Mutating a nanobody against a DNA ligase BRCT domain

The target is the BRCT domain of DNA ligase from Stenotrophomonas maltophilia: IVAGPLDGQTVVLTGTLAQLTRDAAKERLEALGAKVSGSVSKKTSFVVAGTEAGSKLDKAQSLGVSVWDEDRLLAYLAEHE

The starting nanobody, numbered sequentially along its chain, is: EVQLLESGGGEVQPGGSLRLSCAASGFTFRRNSLSWYRQAPGKQREWVSTILSNGRTFYAESVKGRFTISRDNAKNTLYLQMSSLRAEDTAVYYCAKFEYRRSGGRLYGIDYWGQGTLVTVKP

Predicted structure:
């Protein structure tokens, strides 16, 4: 069991990130305690959307799930690592 | 109550400089990251720059080398020094703070924005 600032949070990545690979983003989120999932649900805490985000972004919006852009993600990671 | 109030906007010739300020209150300023965003007429709001609580800074590629973000923790004020201004820098500039809270084990975001200050770079 991992304790960290994102403990208990489920995050979905969608689209293409300009500064991070998906694997790098996943690793950094997991290091802070997040679970990175392949699908959006009501259990999703937030979605990180890059360019050309598709149906996962649409589903996040329809479910009222928060959407972060990459710059917001990078700032969060830098502050909490 | 979190409050963010931008000032320092105005008209400037191409190549000119302006310094924007954002007076902040209602939170522990020195412990928070702060960002500048801008929105030109008919365009989506775009990120400009972020300064972390530890002073580390980040910039959008379009402003690197021309804009400098800084903070004065004693005055609870965020700054954006803009130099070598171009017509495409014309926009309303916003100060932003993103807050994260837990409720029922879930993280929730609360986004705070100022009302903005207009920067016009003459053609």
């Amino acid at each position: 069991i991992v304790a960290g600032p994102l403990d208990g949070q489920t995050v979905v990545l969608t689209g293409t990130l300009a500064q991070l690979t998906r694997d790098a983003a996943k690793e950094r989120l997991e290091a802070l305690g997040a679970k990175v999932s392949g699908s959006v649900s009501k259990k999703t805490s937030f979605v990180v959307a890059g360019t050309e985000a598709g149906s996962k972004l649409d589903k996040a919006q329809s479910l009222g799930v928060s959407v972060w852009d990459e710059d917001r993600l990078l700032a969060y990671l830098a502050e909490h690592e | 109550e979190v409050q963010l109030l931008e000032s320092g906007g105005g008209e400037v010739q191409p190549g000119g400089s302006l310094r924007l300020s954002c007076a902040a209150s209602g939170f522990t300023f020195r412990r928070n990251s702060l960002s500048w965003y801008r929105q030109a007429p008919g365009k989506q709001r775009e990120w400009v720059s972020t300064i972390l609580s530890n002073g580390r800074t980040f910039y959008a590629e379009s402003v690197k080398g021309r804009f400098t973000i800084s903070r004065d923790n004693a005055k609870n004020t965020l700054y954006l020094q803009m130099s070598s201004l171009r017509a495409e820098d014309t926009a309303v500039y916003y100060c932003a703070k993103f807050e994260y809270r837990r409720s029922g084990g879930r993280l929730y975001g609360i986004d705070y924005w100022g009302q903005g200050t207009l920067v016009t770079v003459k053609p």

All structures and effects on binding described here come from computation, not from experiment.

1. The first mutant combines R31→D in the nanobody's CDR1 with Y100→W and R102→Y in CDR3. In the starting design, R31 grazes target E79, Y100 lies against target W68, R72 and Y76 and hydrogen-bonds to that arginine, and R102 bonds to the target backbone at P5 and D7. The mutations are predicted to impair binding, so the starting design remains the parent sequence. No reliable bound structure emerges, but losing two arginines and adding an aspartate may be unfavorable near acidic target residues.

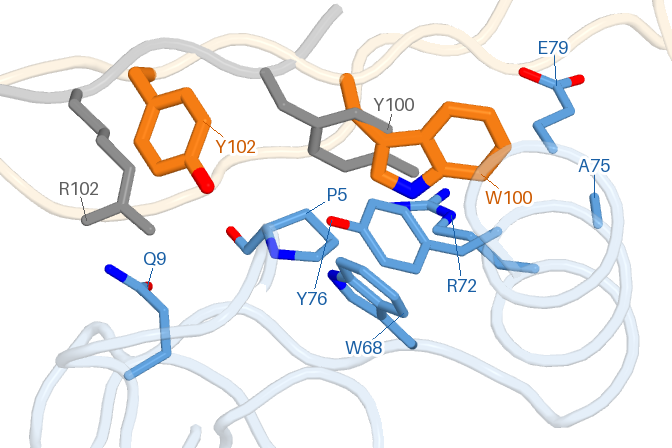
Y100→W and R102→Y are shown near target P5, W68, R72 and Y76, with old side chains gray, new ones orange and target residues blue. Dashes in these pictures mark polar contacts in a single prediction; some don't hold up in repeat predictions, and the text doesn't count them.

2. Next, Y100→W is paired with F98→Y, changing two CDR3 rings that both rest on target R72. Binding is predicted to be impaired, and the pair is dropped. Both mutations keep an aromatic ring while adding bulk, so crowding is conceivable, though the modelled complex is too uncertain to show it.

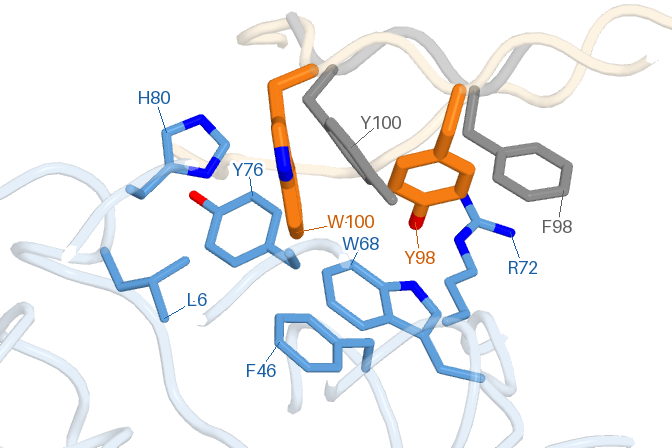
Y100→W and F98→Y are overlaid on the earlier pose beside target W68, R72 and Y76.

3. Here Y100→W accompanies F58→I in CDR2. F58 touches target A78, while Y100 covers target W68, R72 and Y76. This mutant is predicted to improve binding and becomes the parent sequence. I58 now meets target Q19, and W100 keeps the tyrosine's packing partners while reaching target A75, E79 and H80. Binder S33 gains contacts with target A75 and E79, and binder S35 bonds to target D71. The broader indole plausibly repays the loss of tyrosine's hydrogen bond, but the first two mutants also carry it, so any benefit seems to depend on the accompanying mutations.

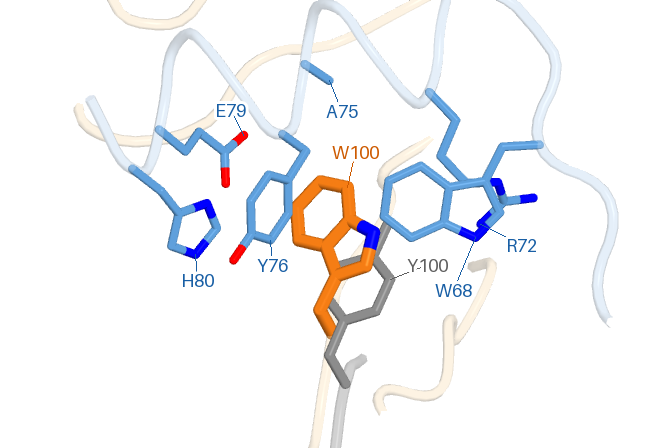
Y100→W is shown among target W68, R72, A75, Y76, E79 and H80.

4. R102→Y and G109→E both fall in CDR3, where R102 bonds to the backbone of target P5 and D7 and G109 just brushes target R72. Together they are predicted to impair binding severely, and the parent sequence stands. With no dependable placement of the nanobody, contacts cannot explain the loss.

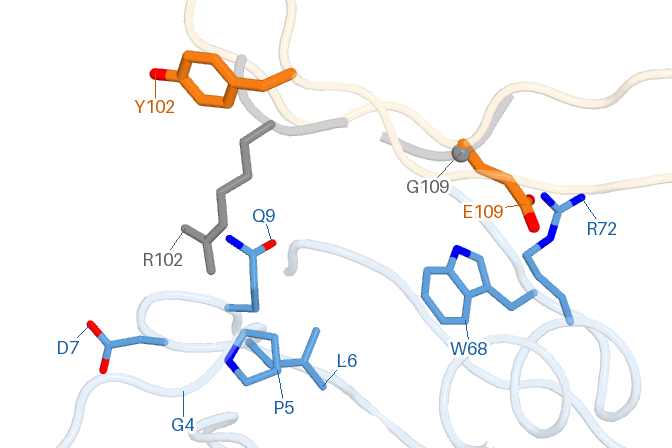
R102→Y and G109→E are superimposed on the earlier pose near target P5, D7 and R72.

5. R102→Y now comes with W100→F, altering both the arginine that reaches target P5 and D7 and the tryptophan spread between target W68 and H80. The prediction is a large impairment of binding, and neither mutation is kept. The smaller ring probably covers less of the target helix, although the geometry is unresolved and the two effects cannot be separated.

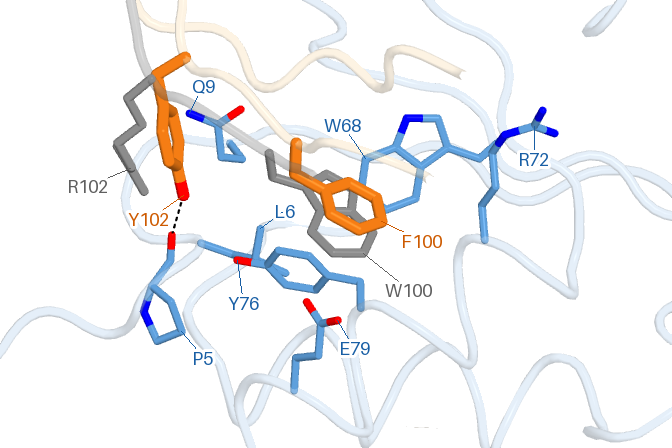
W100→F and R102→Y appear with target P5, W68, R72 and Y76.

6. In CDR2, S53→G removes a hydroxyl that bonds to the backbone of target A78, and I58→L moves the branch point of a side chain resting on target Q19. Small as they are, these mutations are predicted to impair binding greatly and are discarded. No convincing complex is obtained; a lost hydrogen bond and a looser loop are possible causes.

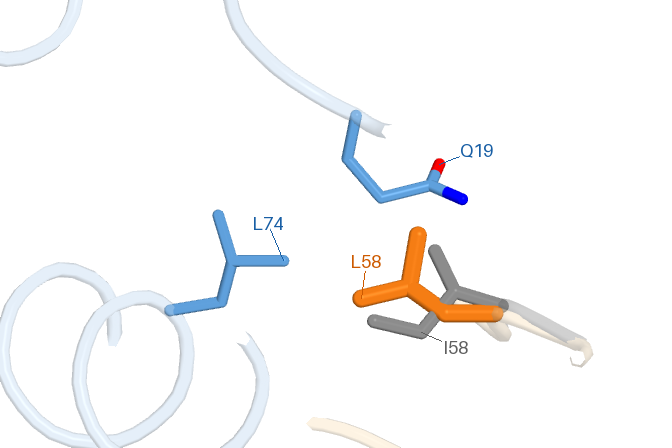
I58→L is laid onto the earlier pose next to target Q19 and L74.

7. This mutant joins F98→Y, R102→Y and G109→E. In the parent sequence, F98 leans on target R72, G109 hardly reaches it, and R102 bonds to the backbone of target P5 and D7. The trio is predicted to improve binding, and all three are carried forward. Y98 hydrogen-bonds to target D71 and lies against R72 and A75, Y102 keeps the bond to target P5, and E109 bonds to target S66 while lying along R72. Binder I58 gains contact with target D71, whereas binder S35, Y37 and T50 lose hydrogen bonds. Only F98→Y distinguishes this from mutant 4, so it makes the difference here, perhaps by anchoring its hydroxyl on target D71. Mutant 2 cautions that it does not ensure a gain in other backgrounds.

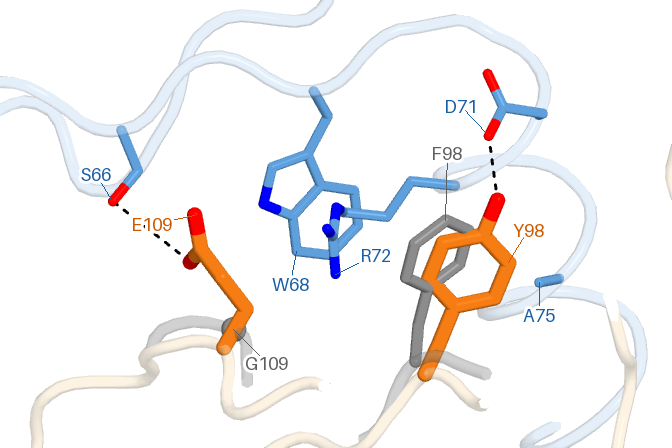
F98→Y and G109→E are drawn with target S66, W68, D71, R72 and A75.

8. Y98→R replaces the ring that contacts target D71, R72 and A75, while D111→W replaces the CDR3 aspartate that forms a salt bridge with target R72. Binding is predicted to be sharply impaired, leaving the parent sequence unchanged. The bound arrangement is uncertain, but removing that target arginine's counter-charge and putting another positive charge beside it would likely cause repulsion.

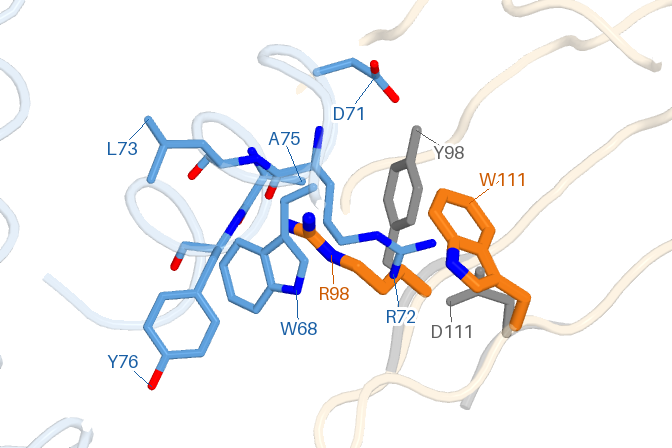
Y98→R and D111→W are overlaid on the earlier pose around target D71, R72 and A75.

9. S103→Y and I110→F enlarge two CDR3 residues that make no lasting contact with the target. The pair is predicted to improve binding and enters the parent sequence. Neither new ring makes a lasting contact either, and the only addition is binder Y98 packing against target D71. The contacts do little to explain the gain, though one or both rings might help hold the loop in shape.

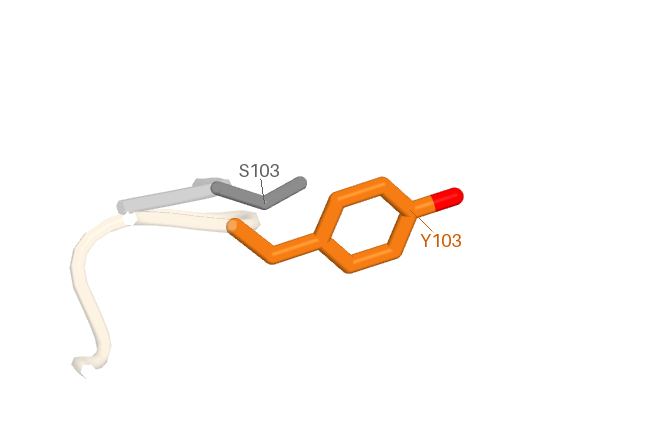
S103→Y is shown with no target residue near enough to draw.

10. W100→F returns, this time with R106→Y in CDR3. W100 spans target W68, R72, A75, Y76 and H80, and R106 hydrogen-bonds to the backbone of target K43 and T44. A large impairment of binding is predicted, so the mutant is set aside. F100 retains target W68, R72 and Y76 but misses A75 and H80, and Y106 finds no stable partner. Either loss could matter: phenylalanine offers less surface than tryptophan, and tyrosine cannot reproduce arginine's spread of hydrogen-bond donors.

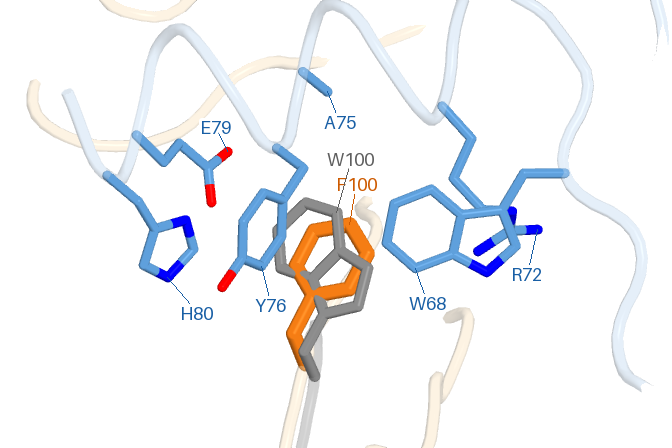
W100→F is seen with target W68, R72, A75, Y76, E79 and H80.

11. S33→W, R56→S and R106→Q alter CDR1, CDR2 and CDR3 respectively. S33 sits against target A75 and bonds to E79, R56 bonds to target Q19, and R106 holds the backbone of target K43 and T44. The set is predicted to impair binding heavily and is not retained. No trustworthy structure results, but tryptophan may not fit where serine approaches the helix, and the shorter replacements for arginine may not reach their partners.

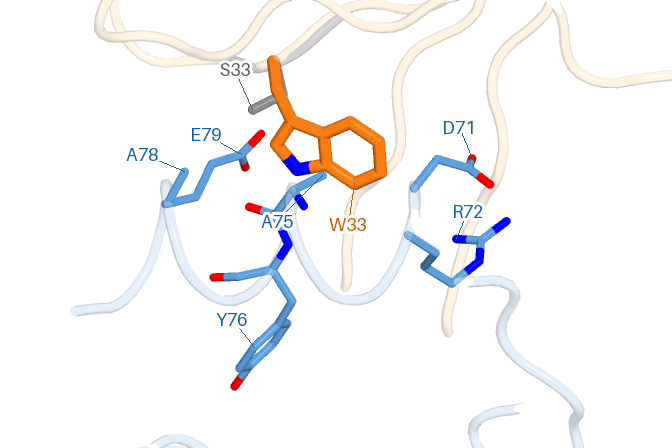
S33→W is placed on the earlier pose near target A75, A78 and E79.

12. With R56→W and R106→S, only the arginines change, one bonded to target Q19 and the other to the target backbone at K43 and T44. This is predicted to impair binding strongly, and both arginines stay. The model settles on no clear arrangement, so the loss of these long polar links is only a plausible explanation.

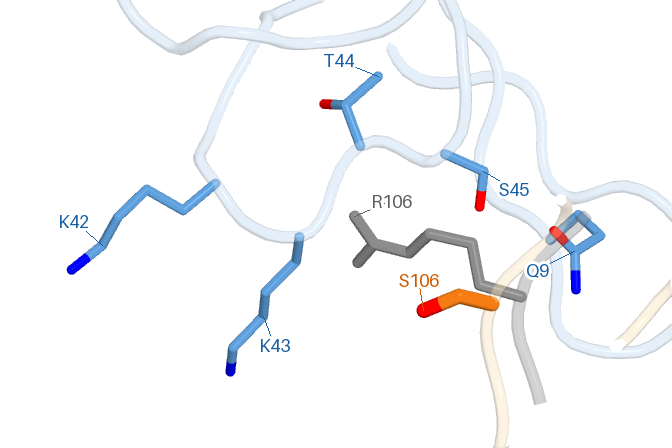
R106→S is superimposed on the earlier pose beside target K42, K43 and T44.

13. The next mutant carries S33→I, T50→N and G105→M. S33 contacts target A75 and E79, T50 in CDR2 skims target D71, and G105 in CDR3 bonds through its backbone to target Q9. Predicted binding is greatly impaired, and all three are dropped. Without a reliable complex the reasons are conjecture: isoleucine lacks serine's hydroxyl, and methionine may resist a backbone shape that glycine allows.

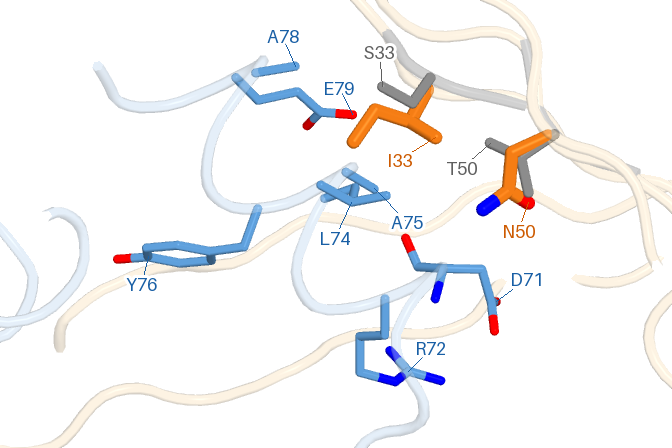
S33→I and T50→N are laid onto the earlier pose with target D71, A75 and E79.

14. W100→V and R106→Q shorten the side chain lying across target W68 and the R72 helix, and the one reaching target K43 and T44. The parent sequence is kept, because the pair is predicted to impair binding severely. Although the mutant cannot be placed with confidence, the result echoes mutant 10 and suggests that at least one of these large side chains is needed.

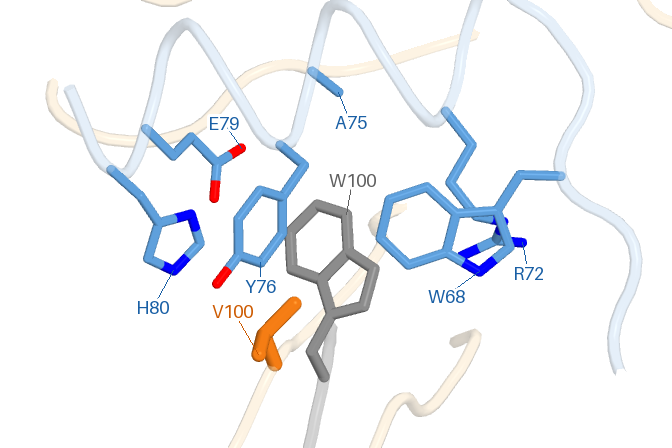
W100→V is overlaid on the earlier pose among target W68, R72, Y76 and H80.

15. S33→T adds a methyl group to the serine beside target A75 and E79, and L52→V trims a CDR2 leucine that covers target L74, A75 and A78. These conservative mutations are predicted to impair binding by a wide margin and are not adopted. T33 still bonds to target E79 but loses its backbone bond and the A75 contact, while V52 touches target A78 and E79. Binder S53 switches from target A78 to E79, binder Y37 bonds to target R72, and binder I58 leaves target Q19 and D71. The nanobody appears to shift along the helix, with new hydrogen bonds failing to repay lost packing.

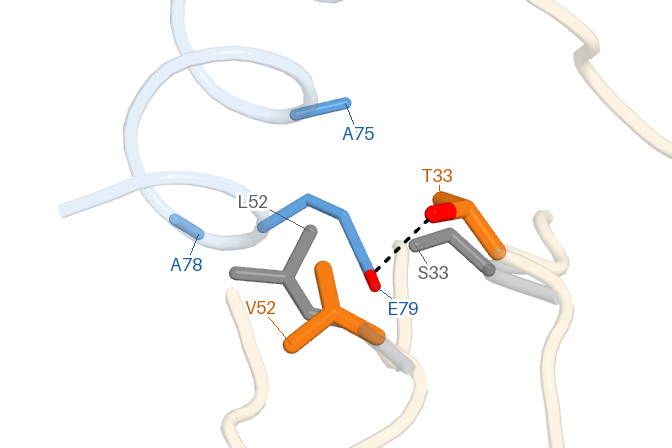
L52→V and S33→T are shown near target A75, A78 and E79, with the earlier binder laid onto the mutant's pose.

16. S53→Y enlarges the serine bonded to the backbone of target A78, and Y98→L replaces the tyrosine that bonds to target D71 and rests on D71, R72 and A75. A major impairment of binding is predicted, and neither is carried on. The structure is uncertain, but leucine cannot supply that hydrogen bond, and a ring at binder position 53 may crowd the helix.

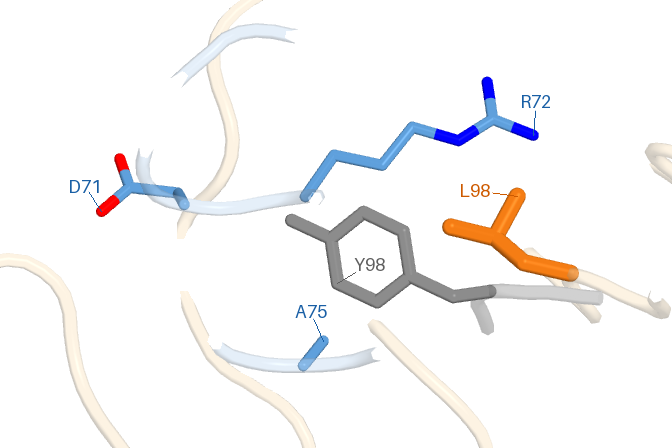
Y98→L is drawn beside target D71, R72 and A75.

17. N32→Y changes a CDR1 residue in glancing contact with target E79, while R106→G removes the side chain bonded to the backbone of target K43 and T44. The mutant is predicted to impair binding steeply, so the parent sequence holds. No credible complex is available to interpret. Every replacement of R106 accompanies a large loss, which suggests that its bonds matter, though it is never mutated alone.

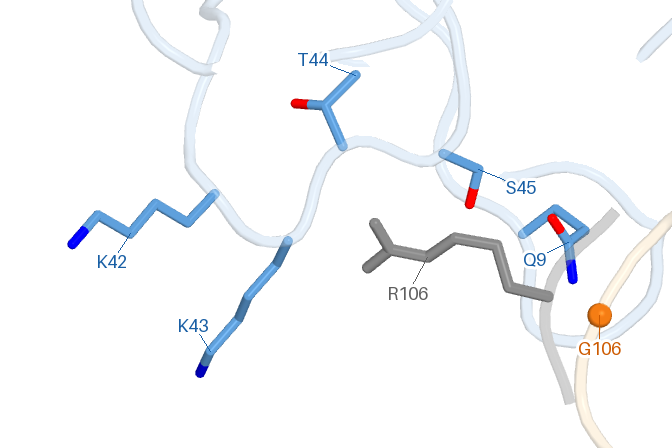
R106→G appears with target Q9, K42, K43, T44 and S45.

The best design overall is mutant 9, which carries F58→I, F98→Y, Y100→W, R102→Y, S103→Y, G109→E and I110→F. Together these are predicted to improve binding greatly over the start, with a confidently modelled interface.

Its sequence is: EVQLLESGGGEVQPGGSLRLSCAASGFTFRRNSLSWYRQAPGKQREWVSTILSNGRTIYAESVKGRFTISRDNAKNTLYLQMSSLRAEDTAVYYCAKYEWRYYGGRLYEFDYWGQGTLVTVKP

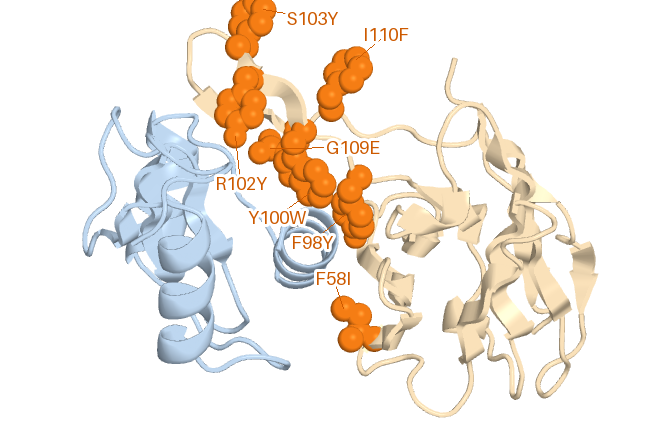
The whole final complex is shown with the target pale blue, the binder pale orange and side chains that differ from the start as orange spheres.

Against this target, the predictions favor a binder that covers target W68 and the helix from D71 to H80 with aromatic CDR3 side chains. Tryptophan at binder position 100 provides breadth, and tyrosine at 98 combines packing with a hydrogen bond to target D71. Acidic residues at binder positions 109 and 111 complement target R72. Along the same helix, the favored design has small serines at 33 and 53, and aliphatic residues at 52 and 58, with framework Y37 and W47 meeting target D71.

Around this core, the modelled interface uses binder R56 to reach target Q19, binder Y102 and R106 to bond to target loop backbones, and the backbones of binder G105 and L107 to hold target Q9. Rings at binder positions 103 and 110 are favored as a pair, without lasting contact.

The predictions disfavor mutants that shrink binder W100, enlarge S33, replace R106, or remove negative charge and add positive charge beside target R72. Since the mutations always come in groups, these preferences are best read in context: a pair predicted to impair binding can become part of an improvement when one more residue changes.